# Fitting a helical minibinder to a DUF3310 domain-containing protein

The site on this DUF3310 domain-containing protein posed a problem of mixed chemistry. Its helices presented aromatic rings and small aliphatic side chains, bordered by glutamates and lysines. A binder had to cover a greasy, uneven surface while leaving the neighboring charges either paired or in water.

Target sequence: MTDNVNHPKHYTQGGVECIDALAAATINLQGLDAVCTANAIKYLWRWGQKNGVEDLKKARWYIDKLVKENEVVEDKTQAEEKQFFMTAVHYNLNMWRDSGDVDYLYKAIAYIKAQIGVEEKEA

Starting minibinder, 87 residues: MSEKVFFQLMSLFDAMIENGIDPALAMILIRKAIVAFNEVEKDPDVSIDDKLDEIEEEVNKLTDDPDIREKFKDVKEELRRIFKENR

Backbone model:
């Protein structure tokens, strides 16, 4: 194992070899994520010296694959919609527990009924 | 969303229930309001009034009940206040 980690090299064209960049970028990735990331980096590394635009197209394909496979089904707004419901239920149940005012319990039930109704329409 | 906006939307939901709006419809309205507010907050060129008109159009697709459509006028005004206050 070389000691190149402790002695950074200064080159007119860089100082990092592609294989070391691939290792660093994929160290916490597995499977298809690691493969696609490594290939994308490889094509971006060499495109100006090798196949030009064709290598850019190849890199784009692997990046698009990563995006497609890792897109979250729920976006931030959808998460906020779920958080609103959960927070409102918990708030009203806590207010009922702390005050004994049954109106808070009825409000919590209304949120639960509302969410059930929405989920039935979406099913 | 901020704690302030959360409580304003919770109060609006509570008011809708007190005024006889169906709970599922009220929650759908709140969800559409969250979407609209995120768009308004993100881009100062987005018109609050245009977004509220879009929500009203969606409500009209969800119900033919003229009483609900009339009640939405008050909801729309409260949403306008919430959006302007928190933009």
């Amino acid at each position: 194992m070389t000691d190149n980690v402790n002695h950074p090299k200064h080159y007119t064209q860089g100082g990092v070899e592609c294989i070391d960049a691939l290792a660093a970028a994929t160290i916490n990735l597995q499977g298809l994520d690691a493969v696609c990331t490594a290939n994308a980096i490889k094509y971006l590394w060499r495109w100006g010296q090798k196949n030009g635009v064709e290598d850019l197209k190849k890199a784009r394909w692997y990046i698009d694959k990563l995006v497609k496979e890792n897109e979250v089904v729920e976006d931030k707004t959808q998460a906020e919609e779920k958080q609103f419901f959960m927070t409102a239920v918990h708030y009203n149940l806590n207010m009922w527990r702390d005050s004994g005012d049954v109106d808070y319990l009825y409000k919590a039930i209304a949120y639960i009924k509302a969410q059930i109704g929405v989920e039935e329409k979406e099913a | 969303m901020s704690e302030k906006v959360f409580f304003q939307l919770m109060s609006l939901f509570d008011a809708m229930i007190e005024n006889g709006i169906d709970p599922a419809l009220a929650m759908i309205l709140i969800r559409k309001a969250i979407v609209a507010f995120n768009e308004v907050e993100k881009d100062p060129d987005v018109s609050i009034d245009d977004k509220l008109d879009e929500i009203e159009e969606e409500v009209n697709k969800l119900t033919d009940d003229p009483d609900i459509r009339e009640k939405f006028k008050d909801v729309k005004e409260e949403l306008r206040r919430i959006f302007k206050e928190n933009r």

All structures and effects described here are a structural model's predictions, plausible but unverified by experiment.

In the starting design, binder helix 1 laid F6, F7, L9, M10 and F13 across a patch that included target F84, A88, Y91 and Y111. Helix 2 ran alongside it, from target A114 and V118 toward target T77 and E80. Each step made one or more substitutions in the template, meaning the best design up to that point.

## Step 1: M1R

Think of M1R as a predicted downgrade to binding. At the binder's N-terminus, M1 had rested against target F84 and made a backbone hydrogen bond to target E80. Arginine might have paired with that glutamate, but the variant could not be placed reliably on the target. Losing a nonpolar neighbor for the ring was one possible cost.

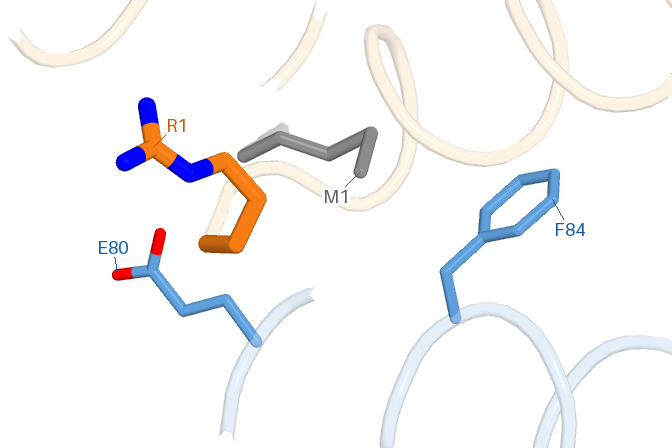
M1R near target E80 and F84, with the old side chain in gray, the new one in orange and target residues in blue. Here and below, any dashes link polar atoms that lie close in one sampled model; the text counts only contacts that most of the models share.

## Step 2: I30Y

The I30Y variant, set against the template, was predicted to be a far weaker binder. I30, on helix 2, was part of the nonpolar cluster around target F84. No dependable arrangement emerged for the tyrosine variant, so I can only infer that a large ring with a hydroxyl group fitted poorly where a compact hydrocarbon had been.

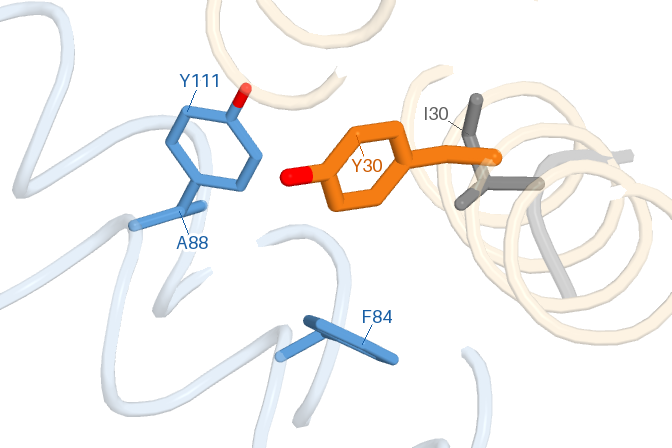
I30Y with target F84, A88 and Y111.

## Step 3: F6W/F13A/D14E

With F6W/F13A/D14E installed, the binder was expected to prove greatly inferior. On helix 1, F6 had covered target F84, T87 and A88, while F13 had covered target A110, Y111 and A114. D14 had formed a salt bridge to target K107 and a hydrogen bond to target Y111. The variant's binding mode was uncertain, and the damage could have come from enlarging one ring, deleting another or lengthening the acid.

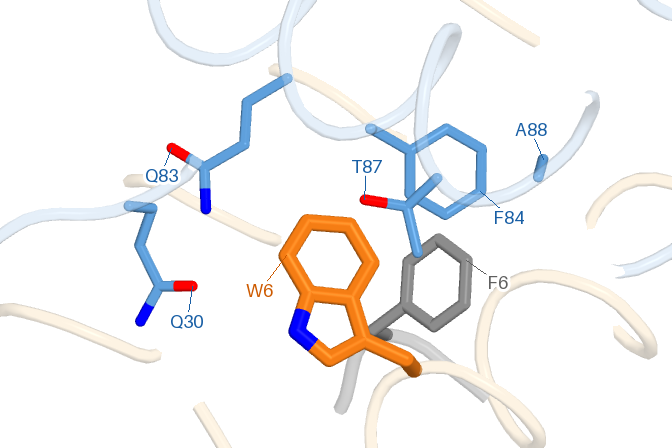
F6W with target Q30, Q83, F84, T87 and A88.

## Step 4: M1E

The binder bearing M1E underperformed the template in the predictions. Its position on the target was unresolved, though a carboxylate here could have been repelled by target E80. Since arginine had also lost ground, the simpler inference was that neither charge substituted well for methionine beside target F84.

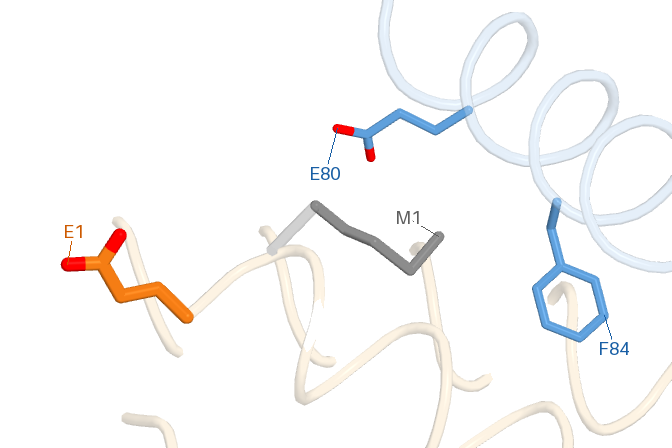
M1E laid onto the earlier design's pose, with target E80 and F84.

## Step 5: F13I

F13I amounted to a downgrade in modelled binding. The helix 1 phenylalanine had lain against target Y111 and the small side chains of target A110 and A114. Isoleucine kept the hydrophobicity but gave no trustworthy picture of the complex. A shorter, branched side chain probably could not span the surface that the flat ring had covered.

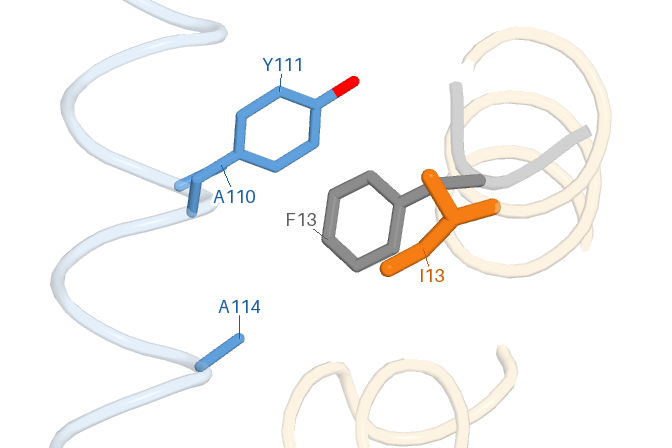
F13I with target A110, Y111 and A114.

## Step 6: F13V

Set against the template, the F13V variant was computed to be a weaker binder. Its contacts could not be assigned with confidence either. Valine is smaller still than isoleucine, and the two results together suggested that the patch around target Y111 called for reach or aromatic shape as well as nonpolar character.

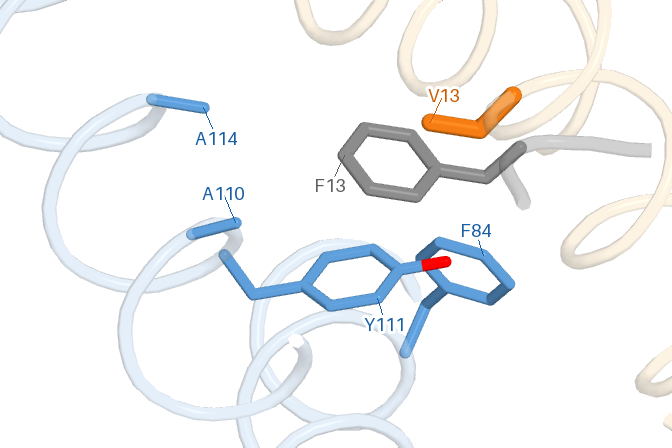
F13V with target F84, A110, Y111 and A114.

## Step 7: F13I/A24N/I30M

Once F13I/A24N/I30M was installed, the predicted binding was far inferior. The complex was too uncertain to inspect, but the loss exceeded that of F13I alone, which implicated the helix 2 substitutions, singly or together. Asparagine may have crowded the spot where A24 approached target G117, or flexible methionine may have fitted target F84 less well than I30 had.

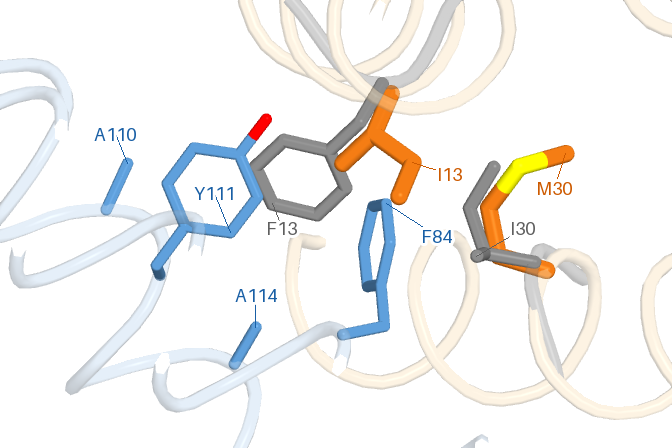
F13I and I30M laid onto the earlier design's pose, with target F84, A110, Y111 and A114.

## Step 8: F13Y/A24K

The binder carrying F13Y/A24K was predicted to fall short of the template. Tyrosine kept the ring but added a hydroxyl at a position facing target A110, Y111 and A114, and lysine put a long, charged chain where alanine had met target G117. Either might have been awkward to bury. Without a reliable structure or single substitutions, their effects could not be separated.

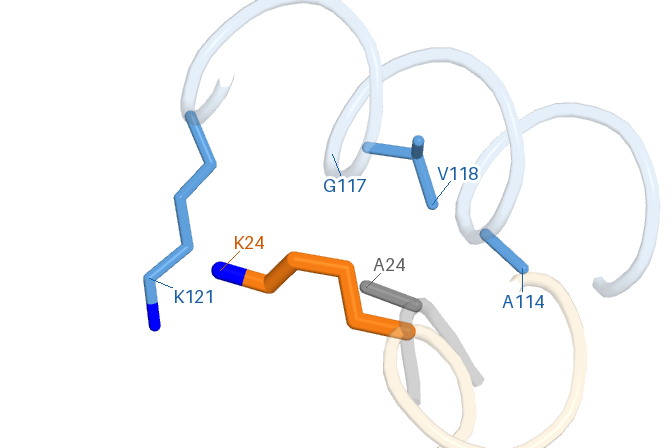
A24K with target A114, G117, V118 and K121.

## Step 9: M10S/M27Q/N38Q

Think of M10S/M27Q/N38Q as a large downgrade to expected binding. M10 on helix 1 had lain against target A88, Y91 and Y111, and M27 on helix 2 had nestled among target F84, F85, Y111, A114 and V118. Farther along, N38 had hydrogen-bonded to target T77 and E80. The variant found no convincing placement. Making both central methionines polar probably cost much hydrophobic burial, although the longer amide at position 38 may have contributed.

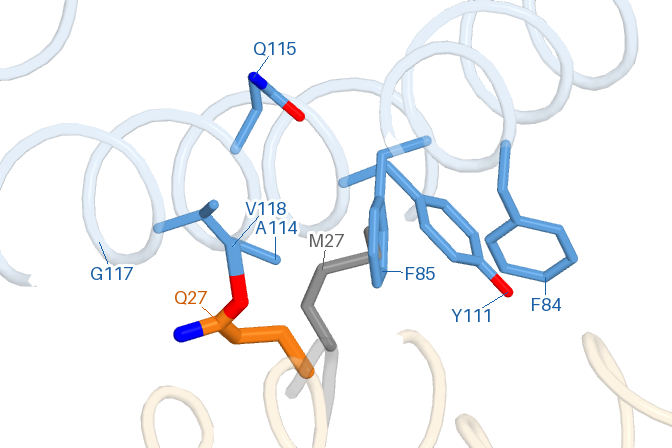
M27Q with surrounding target residues, including F84, F85, Y111, A114 and V118.

## Step 10: F37K

The F37K variant, compared with the template, was a stronger binder in the model. F37 on helix 2 had made no persistent contact with the target, whereas K37 formed a salt bridge with target E80. The gain plausibly came from exchanging an idle hydrophobic ring for a charge that complemented the acidic rim of the site. F37K was carried forward in the new template.

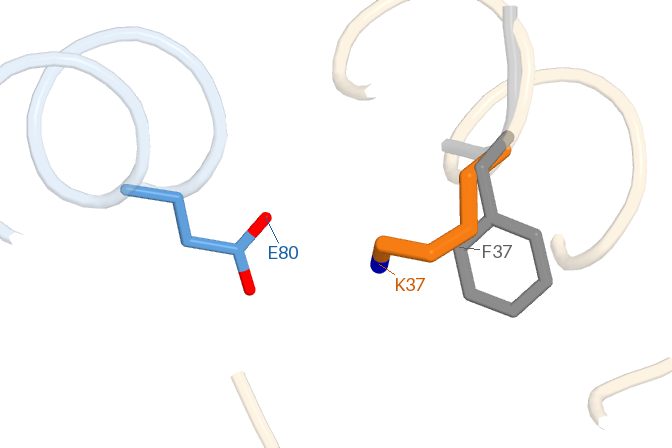
F37K with target E80, the old binder laid onto the new pose.

## Step 11: I34S

With I34S in place, the binder was predicted to be much inferior. In this template, I34 on helix 2 had leaned on target E80 and E81, while serine touched target F84 instead. Binder D22 gained a salt bridge to target K121, but the backbone hydrogen bonds from M1 to target E80 and from M10 to target Y111 disappeared. Changes so widely spread suggested that isoleucine's bulk had helped to seat the whole binder.

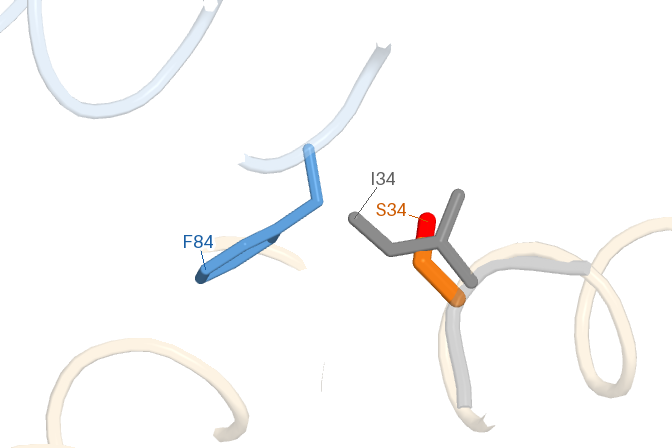
I34S with target F84, the old binder laid onto the new pose.

## Step 12: L52A/E56Q

The binder bearing L52A/E56Q outperformed the template in computed binding. Both positions lay on helix 3 and had no lasting contact with the target before or after, so the contacts did not explain the gain. An indirect effect on the binder's fold or net charge was possible. The pair joined F37K in the template.

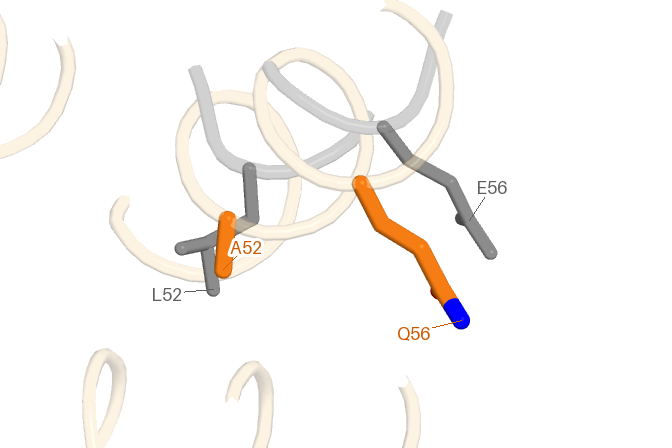
L52A and E56Q, with no target residue close enough to be drawn.

## Step 13: M10D

M10D came out as a downgrade to predicted binding. Aspartate made a salt bridge with target K107 and a hydrogen bond to target Y111, but gave up methionine's packing against target A88, Y91 and Y111. Nearby, binder D14 lost its own hydrogen bond to target Y111. The new polar interactions apparently did not repay the lost packing and the cost of drawing a carboxylate out of water.

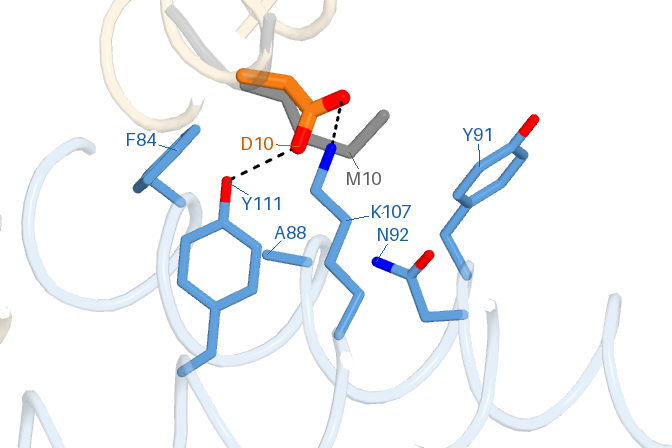
M10D with target F84, A88, Y91, N92, K107 and Y111.

## Step 14: F13M/I30T/I34P

Set beside the template, the F13M/I30T/I34P variant was modelled as a far weaker binder. M13 still reached target Y111 but no longer target A110 or A114. Neither T30 nor P34 kept a steady hold on the target, where both isoleucines had met target F84. The K37 salt bridge to target E80 and the N38 hydrogen bond to target T77 also went. Proline, which lacks a backbone amide hydrogen, may have distorted helix 2, but its share of the loss was not isolated.

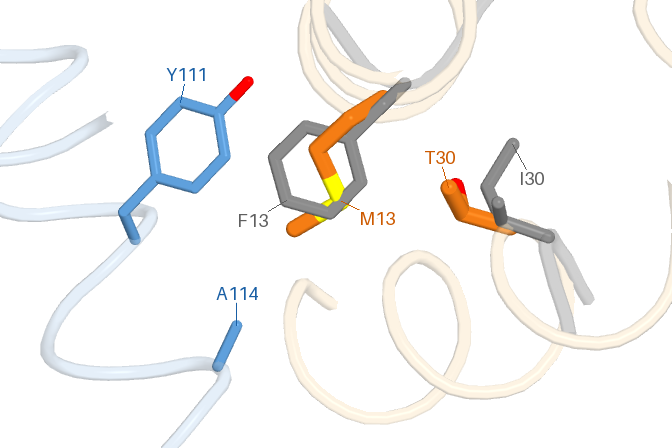
F13M and I30T with target Y111 and A114, the old binder laid onto the new pose.

## Step 15: L9A/D14L/K42I

With L9A/D14L/K42I installed, the binder was expected to prove far inferior. L9 had flanked target F84, D14 had paired with target K107 and hydrogen-bonded to target Y111, and K42 on helix 2 had only grazed target V73. The new geometry was not dependable. On chemical grounds, alanine would cover less of the ring and leucine could not replace aspartate's polar interactions, though any of the substitutions could have mattered.

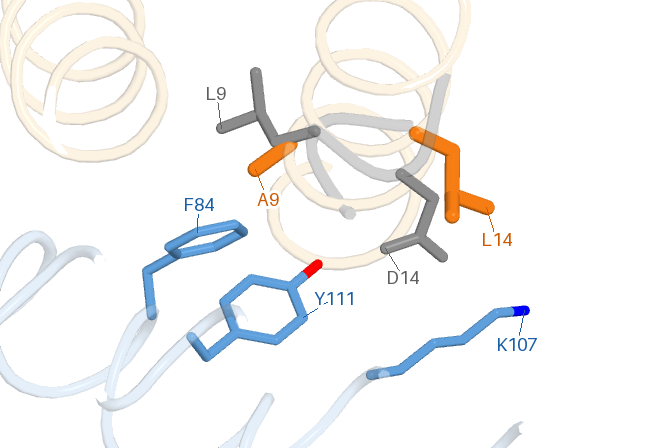
D14L and L9A laid onto the earlier design's pose, with target F84, K107 and Y111.

## Step 16: R31Q/V35A/D45N

The binder carrying R31Q/V35A/D45N was predicted to outperform the template. On helix 2, Q31 stayed against target E81 but gave up arginine's hydrogen bond to target Q115 and salt bridge to target E122. V35 had skimmed target T77 and E81, and A35 skimmed only the threonine. In the following loop, N45 brushed target Q30 where D45 had had no regular partner, and nearby binder K42 settled against target V73.

These contacts offered no clear explanation for the gain. Trimming the side chains may have let this end of helix 2 sit more comfortably, but no single substitution could be credited. All three entered the template.

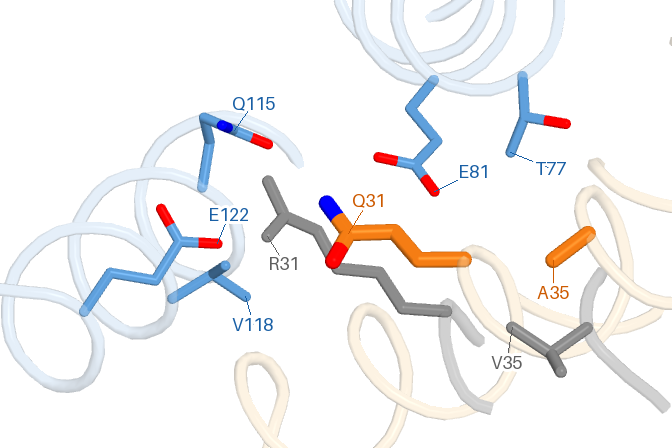
R31Q and V35A with target T77, E81, Q115, V118 and E122.

## Step 17: M1K/M27W

Think of M1K/M27W as a severe downgrade to modelled binding. K1 lost methionine's hold on target E80. W27 kept target F84 and A114, added target F85 and hydrogen-bonded to target Q115, but left target V118. Meanwhile M10 came away from target Y111, and D14 lost its hydrogen bond to the same tyrosine. The bulky indole may have levered helix 1 aside, although charged residues at position 1 had already fared poorly on their own.

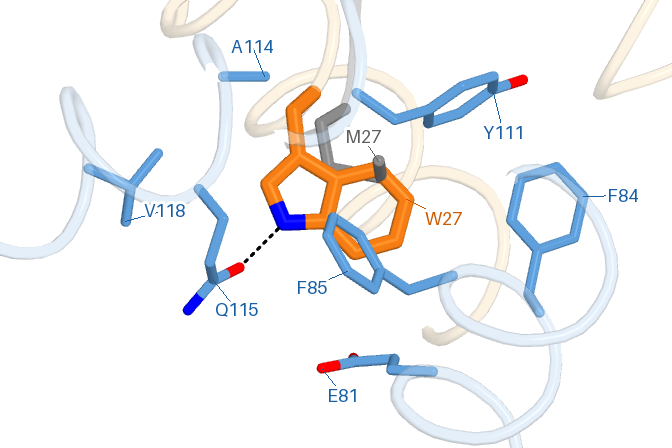
M27W with surrounding target residues, including F84, F85, Y111, A114, Q115 and V118.

## Step 18: M10E/M27R

The M10E/M27R variant, set against the template, was a much weaker binder by prediction. E10 kept target Y91 and hydrogen-bonded to target N92, but lost target A88 and Y111. R27 formed a salt bridge with target E81 and lay along target F85, A114, Q115 and V118, but left target F84, as did binder I34. The hydrogen bonds from M1 to target E80 and from D14 to target Y111 also broke. Both new charges found partners, yet probably at too high a cost in desolvation and displaced packing.

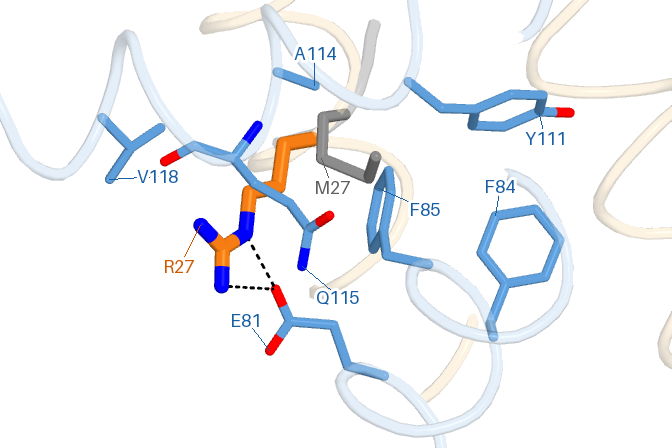
M27R with surrounding target residues, including E81, F84, F85, A114, Q115 and V118.

## Step 19: M10I

With M10I installed, the binder was computed to be inferior. Isoleucine kept the backbone hydrogen bond to target Y111 and the contact with target A88, and it picked up target F84. It no longer packed against target Y91 or Y111, however. As aspartate had lost the same packing, I inferred that methionine's long, unbranched, nonpolar chain was what suited those tyrosines.

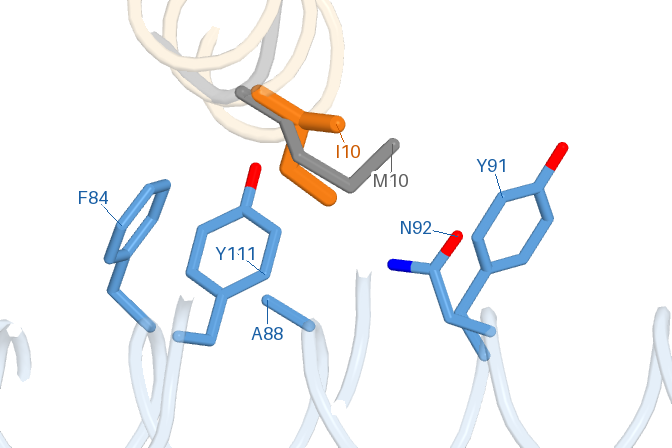
M10I with target F84, A88, Y91, N92 and Y111.

## The design carrying R31Q/V35A/F37K/D45N/L52A/E56Q

The best design overall was the template from step 16, which also carried the substitutions from steps 10 and 12. It was predicted to bind far better than the starting design, and its interface was modelled with confidence.

Final sequence: MSEKVFFQLMSLFDAMIENGIDPALAMILIQKAIAAKNEVEKDPNVSIDDKADEIQEEVNKLTDDPDIREKFKDVKEELRRIFKENR

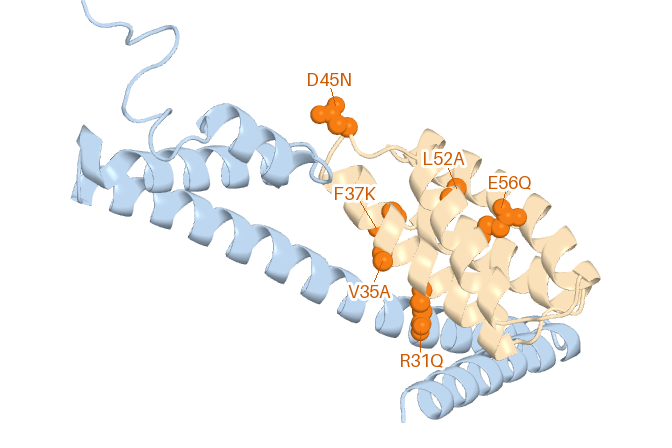
The whole final complex, with the target in pale blue, the binder in pale orange and the side chains that differ from the start as orange spheres.

## What this target wanted from a binder

The predictions favored a closely fitted nonpolar center. That meant phenylalanine at binder position 13 over target A110, Y111 and A114, methionine at 10 reaching target Y91 and Y111, and isoleucines at 30 and 34 beside target F84. Single substitutions supported each of these choices. Methionine at 27, against target F84, A114 and V118, also appeared preferable, though it was only replaced in combinations. The same caution applied to F6 and L9 around target F84 and to the small A24 opposite target G117. Binder F7, on target Y91, was never varied.

At the rim, the predictions favored complementary polar side chains, most clearly lysine at 37 paired with target E80, even with the like charge of target K76 nearby. In the final model, binder D14 hydrogen-bonded to target Y111 and N38 to target T77 and E80, while E41 paired with target K76 and K42 with target D33. The substitutions at 31, 35 and 45, and those at 52 and 56, were favored as groups, for reasons the contacts left open.

The predictions argued against charge at position 1, a bulky polar ring at 30, serine at 34, and shorter branched side chains at 10 or 13. They also disfavored trading central packing for new salt bridges or hydrogen bonds. The added charge that helped sat at the edge of the site, where it replaced a side chain that had no steady hold on the target.